# Shaping a nanobody against an Omp19 domain protein

The target is an alkaline proteinase inhibitor/outer membrane lipoprotein Omp19 domain-containing protein from an Alphaproteobacteria bacterium. The sequence here may cover just one domain.

Target sequence: MRFGTTALLVLLGGGATLAQAPLDLDAVDPAMVADFLGDWTILNADGSKSCKVTLSREPTIGGMVIDIDPDCGKAFPVMNGVASWRLLEDWEIVLADATKKSLIHFTTPDNAYVAEPEMDGITTIVKMGSGLEN

The site spans several strands and nearby loops, including the target's Asn44 to Lys49 loop. The binder is a 121-residue nanobody with three recognition loops, CDR1 to CDR3.

Starting sequence: QVQLVESGGGSVQAGGSLRLSCAASGYTSDILTMAWFRQAPGKGDERVAVIIIALGFTNYADSVKGRFTISQDNAKNTVYLQMNSLKPEDTALYYCASLPPGGITDSDWNWGQGTQVTVSS

Folding the sequences together gives this model.
């Protein structure tokens, strides 16, 4: 098993506008998008609660399909409202509700995801079974 | 199934140090979190140190913060607990535990057998 940290580069292009625009999936290397696909774990700060999600490329309203383990809402009630996921231009992950509103934004300040806002104790998301990098 | 084997316990004078080891085997790819717990006589379990394996992120109980350090050697599937400035109240049976992704409750943890630490004044 490789413990993989996805090393996402933050676009440091000066911030005259928010780096919050959706990624243009047709303009980037498909292999880079594919690195986000598969099983991820959402967890709290000390890793004592977590739940599994699967990020898919299949389009849906608000972004792409996310499959959420049935018990995620038991661990983190906000997950009951998540209906899609998407990538931003800076390669950060957003979980969105059924009205396309962003619920959780995972930023990458130090090559690890940090949830903003912190809802129900959710602090990070980690890709499982990637074997990348390490 | 994950198997956990602790070592490094023993007796030490107050102010001394010990290093505990926890070697994981079996389905170690299914480990999200490793932790050290302790059970002192007449008390419930206390989670003293935690590490999220993929991230290297650590967390400590207030009672040990600044004195204990959890670390990992992923090539050996091993976690360590460096215990410095030991106090008599640190006397306890220390357990290693692992949690898979999706774990939420105490019953989701895999537990080792424990190793005794005794700190004399």
């Amino acid at each position: 098993m490789r413990f993989g940290t996805t090393a996402l580069l933050v676009l440091l292009g000066g911030g005259a506008t928010l780096a919050q625009a959706p990624l243009d999936l047709d303009a980037v290397d498909p292999a880079m998008v594919a690195d986000f696909l598969g099983d991820w774990t959402i967890l709290n700060a000390d890793g004592s609660k977590s739940c599994k999600v699967t990020l898919s490329r299949e389009p849906t309203i608000g972004g792409m399909v996310i499959d959420i383990d049935p018990d995620c809402g038991k661990a983190f009630p906000v997950m009951n409202g998540v209906a899609s996921w998407r990538l931003l231009e800076d390669w950060e992950i957003v979980l969105a509700d059924a009205t396309k509103k962003s619920l959780i934004h995972f930023t990458t300040p130090d090559n690890a995801y940090v949830a903003e806002p912190e809802m129900d104790g959710i602090t990070t998301i980690v890709k499982m079974g990637s074997g990348l990098e390490n | 199934q994950v198997q956990l084997v602790e070592s490094g316990g023993g007796s030490v004078q107050a102010g001394g140090s010990l290093r505990l080891s926890c070697a994981a085997s079996g389905y170690t790819s299914d480990i999200l979190t490793m932790a050290w717990f302790r059970q002192a006589p007449g008390k419930g379990d206390e989670r003293v140190a935690v590490i999220i394996i993929a991230l290297g992120f650590t967390n400590y109980a207030d009672s040990v913060k600044g004195r204990f350090t959890i670390s990992q050697d992923n090539a050996k599937n091993t976690v360590y607990l460096q215990m410095n400035s030991l106090k008599p109240e640190d006397t306890a049976l220390y357990y290693c535990a692992s949690l898979p992704p999706g774990g939420i409750t105490d019953s989701d943890w895999n537990w080792g057998q424990g190793t005794q630490v005794t700190v004399s004044s």

Every structure and outcome here is computed, and none is measured. Numbering runs sequentially along each chain, not by an antibody scheme. Each trial modifies the best design so far, called the template, and is compared with it.

## Trial 1: G102P

The backbone of the binder's CDR3 Gly102 hydrogen-bonds to target Ser50. Is it true that G102P would impair predicted recognition?

Prediction: True, and severely. No reliable binding arrangement emerges, and the change is dropped. Proline restricts the backbone and lacks an amide hydrogen, either of which could disrupt that bond.

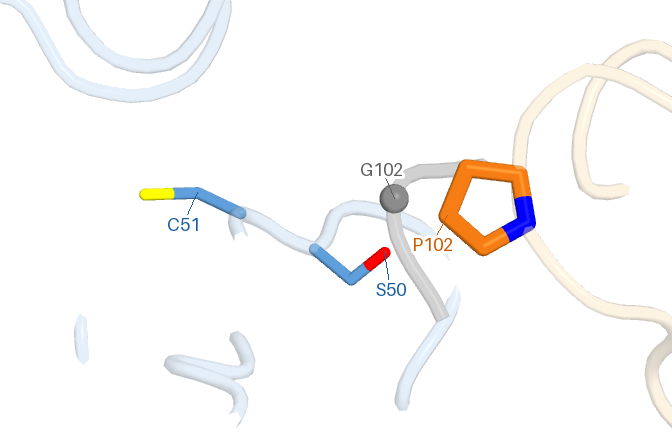
G102P beside target Ser50 and Cys51, with the old side chain gray, the new one orange and target residues blue. Only one of the repeated predictions is pictured each time, with dashes for its possible hydrogen bonds; the text follows the consensus of the predictions, so the two can differ.

## Trial 2: Y27I

The binder's Tyr27, in CDR1, has no consistent contact with the target. True or false: Y27I would favor predicted binding?

Prediction: False; binding is about the same. Isoleucine makes no lasting contact either, which probably explains the indifference. The template keeps tyrosine.

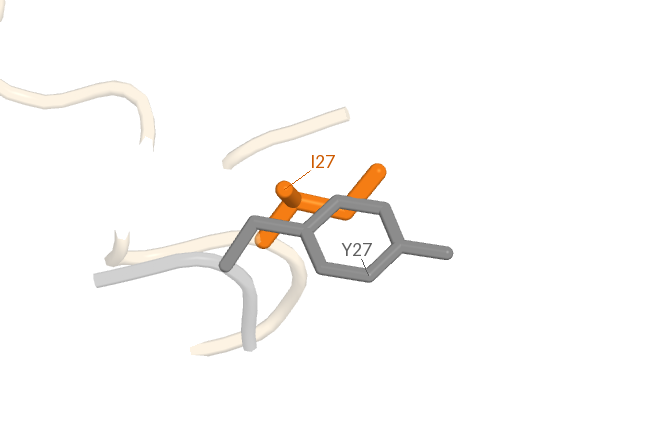
Y27I, with no target residue close enough to draw.

## Trial 3: G103R

Gly103 in the binder's CDR3 shares a backbone-to-backbone hydrogen bond with target Ser50. How does G103R rate as a modification?

Prediction: Very harmful, most likely. The binder can no longer be placed with confidence, so glycine stays. Such a close approach between backbones may leave no room for arginine.

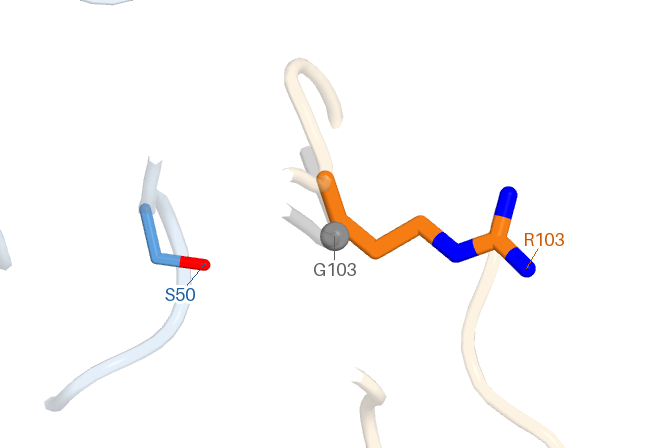
G103R beside target Ser50.

## Trial 4: F57W

The binder's Phe57, in CDR2, only grazes target Ala112. Does F57W reduce the binder's modelled hold?

Prediction: No, the hold becomes firmer. Tryptophan rests against target Ala112, Val114 and Thr124. Its larger ring system probably covers nonpolar surface that phenylalanine cannot reach. F57W joins the template.

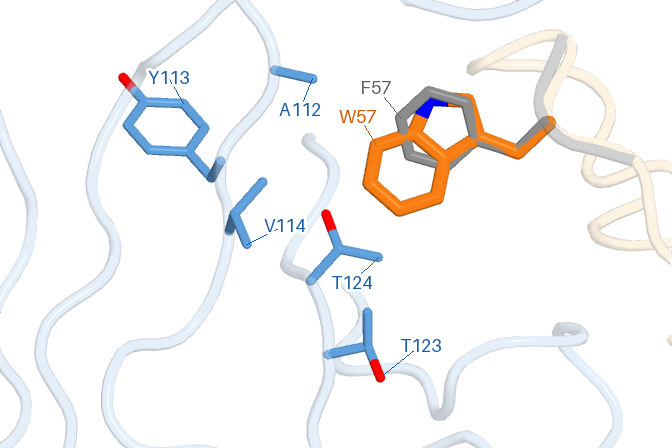
F57W with target Ala112, Val114 and Thr124.

## Trial 5: T33N+W57I

The binder's CDR1 Thr33 touches target Gly47 and hydrogen-bonds to its backbone, while binder Trp57 covers the patch around target Val114. Would T33N+W57I make the binder better?

Prediction: Probably not; it looks far worse. No dependable complex forms, and the pair is discarded. A disturbed hydrogen bond, reduced nonpolar coverage or both could be responsible.

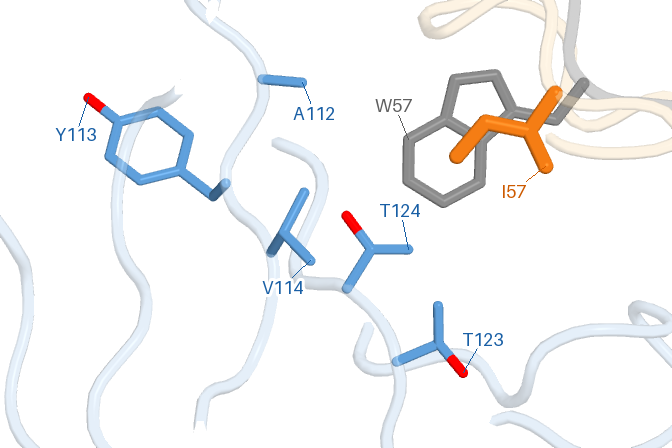
W57I with target Ala112, Val114 and Thr124.

## Trial 6: W57N+L99A

Binder Trp57 lies on that same patch, and Leu99 in CDR3 leans on target Ser48. Is W57N+L99A bad news for predicted binding?

Prediction: Yes, binding suffers badly. The binder's placement becomes uncertain, and the template stands. Both changes remove nonpolar bulk from the interface, a plausible cause, though neither can be singled out.

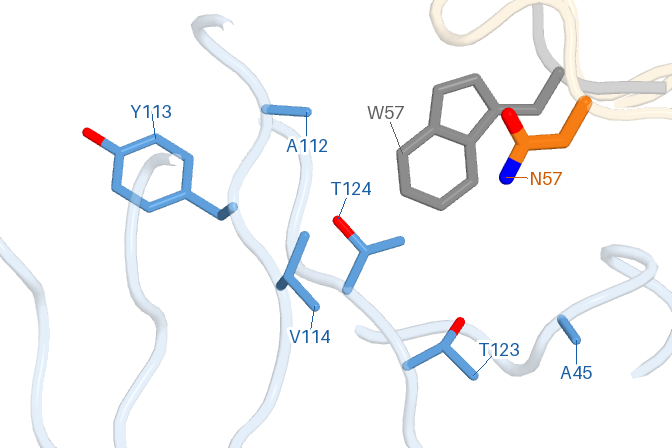
W57N with target Ala45, Ala112, Val114 and Thr124.

## Trial 7: L32V

Leu32 in the binder's CDR1 sits against target Thr41 and Leu43. Is it true that L32V would impair modelled recognition?

Prediction: Not true; recognition stays about steady. Valine reaches the same partners. Binder Ala54 picks up target Val126, but binder Ile52 loses target Leu43, and binder Pro101 loses target Thr41 and Lys52. These shifts may cancel out. The change is not kept.

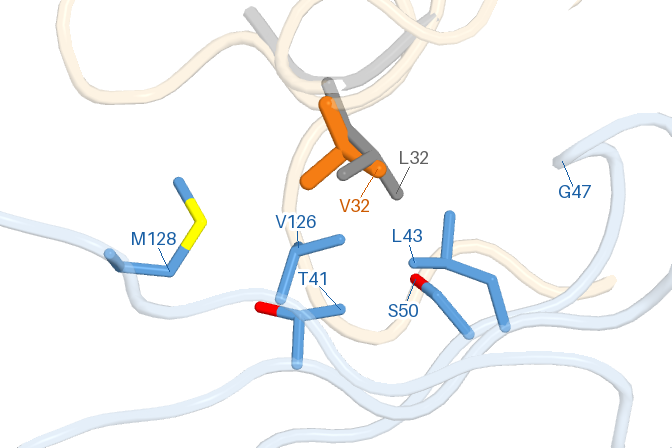
L32V with target Thr41, Leu43 and Val126.

## Trial 8: T33H

Binder Thr33 nestles against target Gly47, bonding to its backbone. True or false: T33H would favor predicted binding?

Prediction: False; it strongly disfavors binding. With no convincing bound arrangement, the change is rejected. Histidine can form hydrogen bonds too, but its ring probably cannot fit where threonine's compact hydroxyl does.

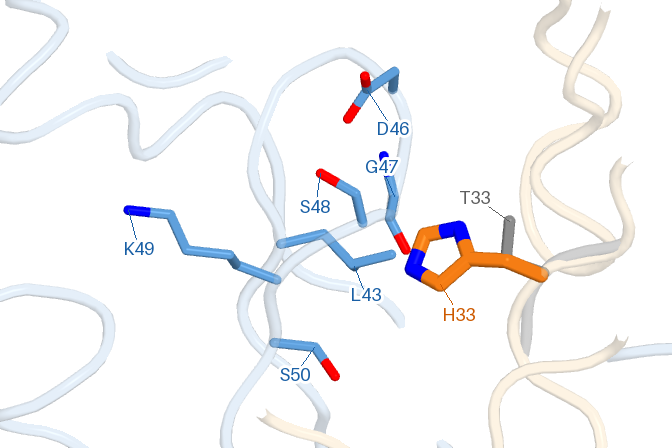
T33H overlaid on the template's pose, near target Asp46, Gly47 and Ser48.

## Trial 9: P101Q

The binder's Pro101, in CDR3, touches target Thr41, Lys52 and Met128. How should we rate P101Q?

Prediction: Most likely very harmful. Glutamine still meets target Thr41 and Met128, even hydrogen-bonding to the threonine, but loses Lys52. Proline may hold CDR3 in a shape worth more than the added bond, and it stays.

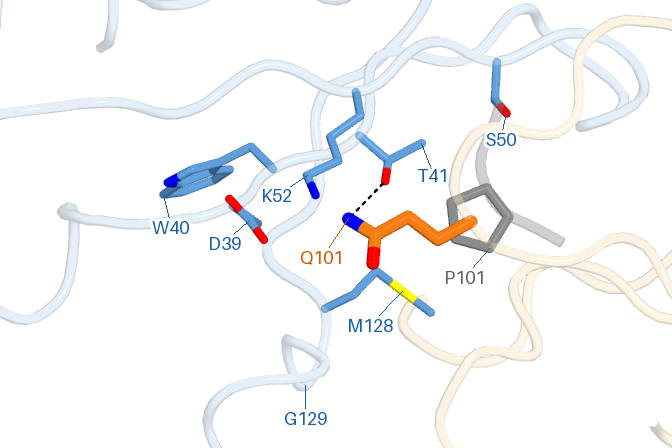
P101Q with target Thr41, Lys52 and Met128.

## Trial 10: I53L

Ile53 in the binder's CDR2 contacts target Leu132. Does I53L loosen the expected hold?

Prediction: No, the hold is essentially unaffected. Leucine has no stable target partner, and binder Leu32 and Pro101 lose target Thr41, while binder Val50 gains target Asp46. The contact with target Leu132 seems dispensable here. The template is unchanged.

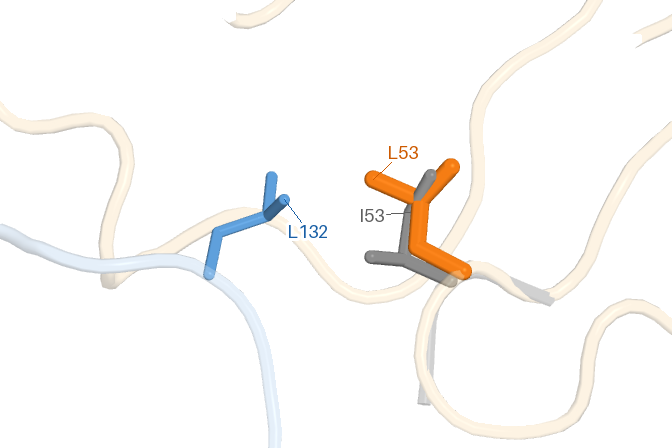
I53L beside target Leu132.

## Trial 11: I52L

The binder's Ile52, also in CDR2, fits against target Leu43, Asp46 and Gly47. Would I52L improve the binder?

Prediction: Probably not; it looks worse. Leucine keeps target Asp46 and Gly47 but misses Leu43, and binder Pro101 loses target Thr41. The two side chains are the same size, so branching probably matters. Isoleucine stays.

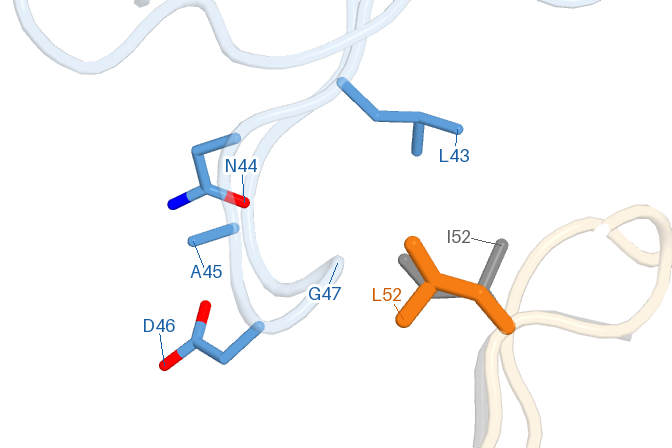
I52L with target Leu43, Asp46 and Gly47.

## Trial 12: I104F

Ile104 in the binder's CDR3 touches target Ala75. Does I104F spell trouble for predicted binding?

Prediction: No, good news: binding rises. Phenylalanine keeps that contact and adds target Lys49, Asp71 and Lys74. Although these residues carry charges, their carbon stems offer surface that a broad ring can plausibly cover. I104F enters the template.

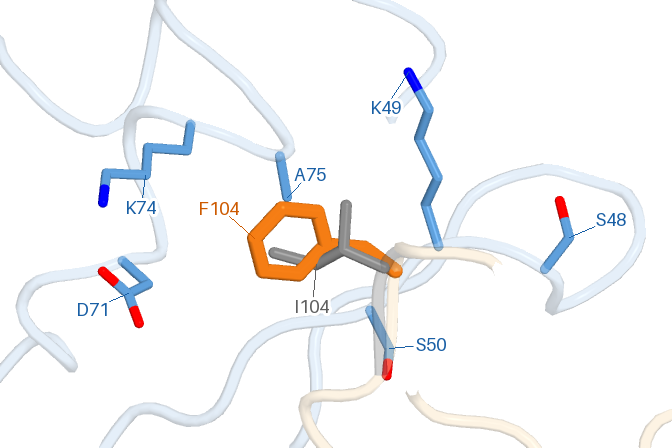
I104F with target Lys49, Asp71, Lys74 and Ala75.

## Trial 13: G102P

In the updated template, binder Gly102 still bonds through its backbone to target Ser50. Is it true that G102P would impair predicted recognition here?

Prediction: True, by a wide margin. Again no trustworthy complex appears, and glycine stays. The binder's new Phe104 apparently cannot make up for proline's backbone constraints.

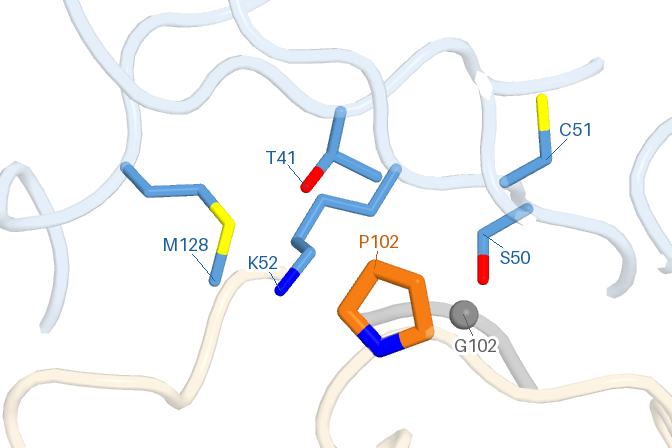
G102P with target Ser50, Cys51 and Lys52.

## Trial 14: L32V+G102P

Binder Leu32 meets target Thr41 and Leu43, and binder Gly102 bonds to target Ser50. True or false: L32V+G102P would favor modelled binding?

Prediction: False; it disfavors binding, and the template stands. Valine keeps leucine's partners, while proline gives up the hydrogen bond and touches target Asp71. Binder Ile53, Ala54 and Leu55 gain target Gly131, Val126 and Thr124, respectively, but binder Ile52 loses target Leu43, and binder Phe104 loses target Lys49. The setback is smaller than with G102P alone, so valine may let the binder settle differently around the proline.

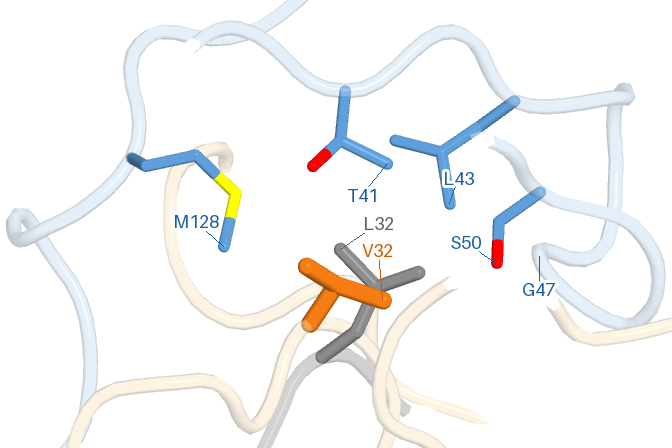
L32V with target Thr41, Leu43 and Ser50.

## Trial 15: I52H

Binder Ile52 lies against target Leu43, Asp46 and Gly47. How does I52H rate?

Prediction: Severely harmful, most likely. The binder finds no clear seat, and the change is dropped. A flat, polar ring probably suits this snug spot even less than leucine does.

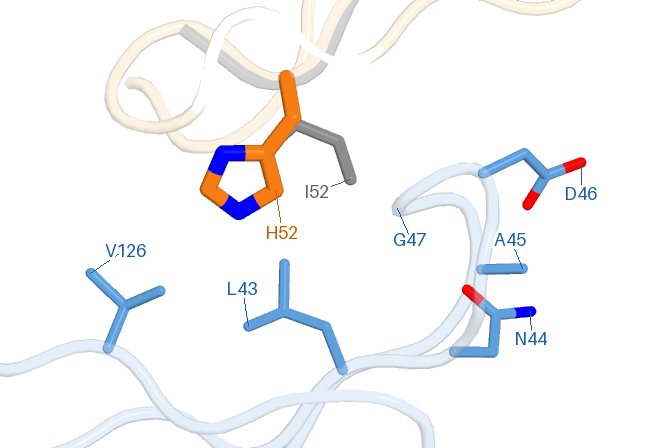
I52H overlaid on the template's pose, near target Leu43, Asp46 and Gly47.

## Trial 16: L32V+N59H

Binder Leu32 contacts target Thr41 and Leu43. Asn59 in CDR2 touches target Asp46 and hydrogen-bonds to the backbone of target Ala45. Does L32V+N59H weaken the computed hold?

Prediction: No, the hold tightens, and both changes join the template. The new residues preserve those interactions, and histidine also rests against target Ala45. Binder Ile53 gains target Gly131 and binder Ala54 gains target Val126 and Ser130, while binder Ile52 loses target Leu43. Broader CDR2 contact may explain the gain. L32V alone is neutral on an earlier template, but this trial isolates neither change.

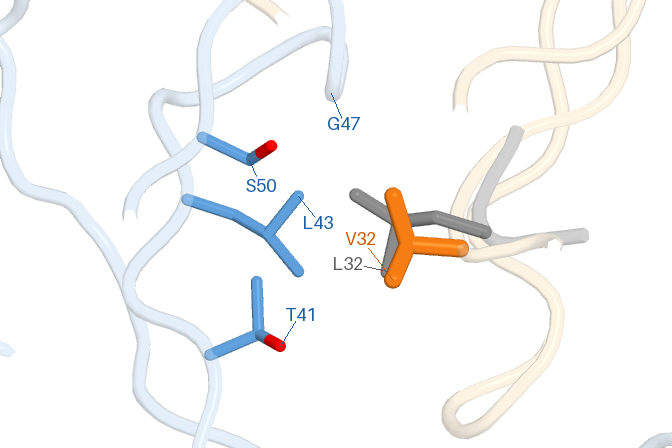
L32V with target Thr41, Leu43 and Gly47.

## Trial 17: Y27I+F104I

Binder Tyr27 has no regular target partner, whereas binder Phe104 meets target Lys49, Asp71, Lys74 and Ala75. Would Y27I+F104I make a better binder?

Prediction: Probably not; it looks worse, and neither change is kept. Binder Ile27 stays unengaged, and Ile104 reaches only target Ala75. Binder Ala54 and Pro101 also lose target Ser130 and Lys52, respectively. Trials 2 and 12 point to the missing phenylalanine ring as the likely cause.

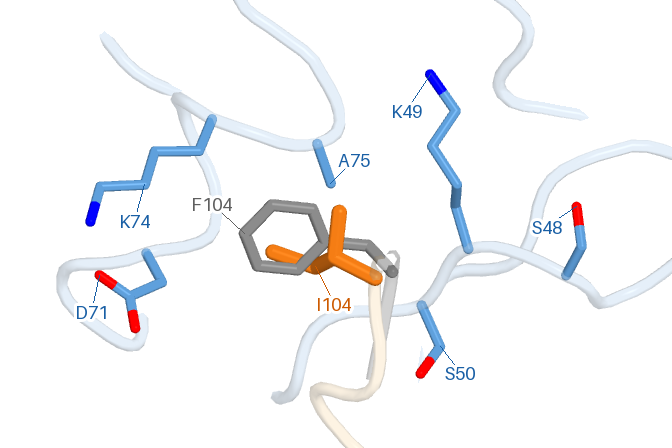
F104I with target Lys49, Asp71, Lys74 and Ala75.

## Trial 18: Y27I+H59N

Binder Tyr27 still lacks a lasting contact, while binder His59 touches target Ala45 and Asp46 and bonds to the alanine's backbone. Is Y27I+H59N bad news for expected binding?

Prediction: No, it's neutral news, and the template stands. Isoleucine again finds no steady partner. Asparagine keeps the hydrogen bond and the contact with target Asp46 but lies less snugly on Ala45, and binder Ala54 loses target Ser130. The shared hydrogen bond may matter more than histidine's ring.

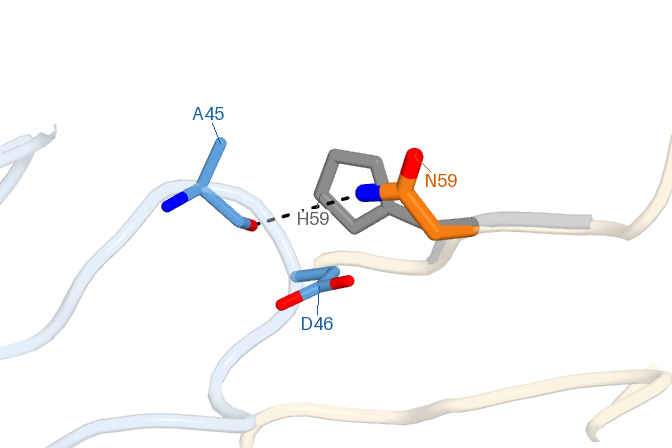
H59N with target Ala45 and Asp46.

## What this target wants from a binder

The best design overall comes from trial 16 and carries L32V+F57W+N59H+I104F. It is predicted to be far better than the start, with a confidently modelled interface.

Final sequence: QVQLVESGGGSVQAGGSLRLSCAASGYTSDIVTMAWFRQAPGKGDERVAVIIIALGWTHYADSVKGRFTISQDNAKNTVYLQMNSLKPEDTALYYCASLPPGGFTDSDWNWGQGTQVTVSS

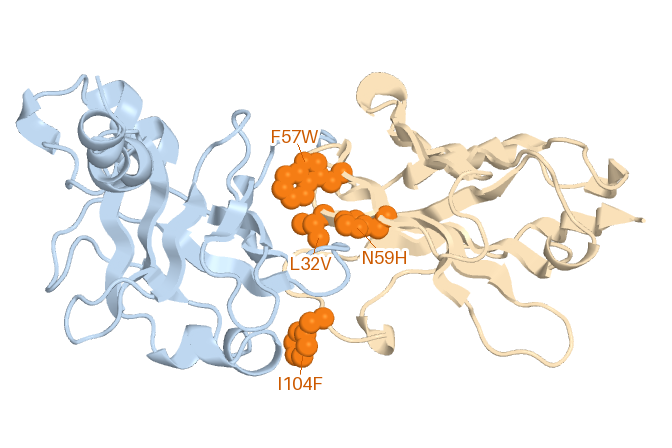
The final complex, with the target pale blue, the binder pale orange and side chains that differ from the start as orange spheres.

The predictions favor a close fit around the target's Ala45 to Ser50 stretch. On the binder, that means a small hydrogen-bonding threonine at 33, a beta-branched isoleucine at 52, and Pro101 followed by Gly102 and Gly103, whose backbones bond to target Ser50. The binder's framework Arg47 adds a salt bridge to target Asp46, though no trial tests it.

Around this core, the predictions favor large aromatic side chains: binder Trp57 over target Ala112, Val114 and Thr124, and binder Phe104 against target Lys49, Asp71, Lys74 and Ala75. Binder position 32 accepts leucine or valine, and 59 accepts asparagine or histidine, either bonding to target Ala45. Valine and histidine help as a pair, with the credit unresolved. Binder positions 27 and 53 tolerate the changes tried.

The predictions argue against bulk at binder positions 33 and 103, proline at 102, glutamine at 101, a reshaped side chain at 52, and smaller residues at 57 or 104. They favor preserving the compact center and adding aromatic surface on its flanks.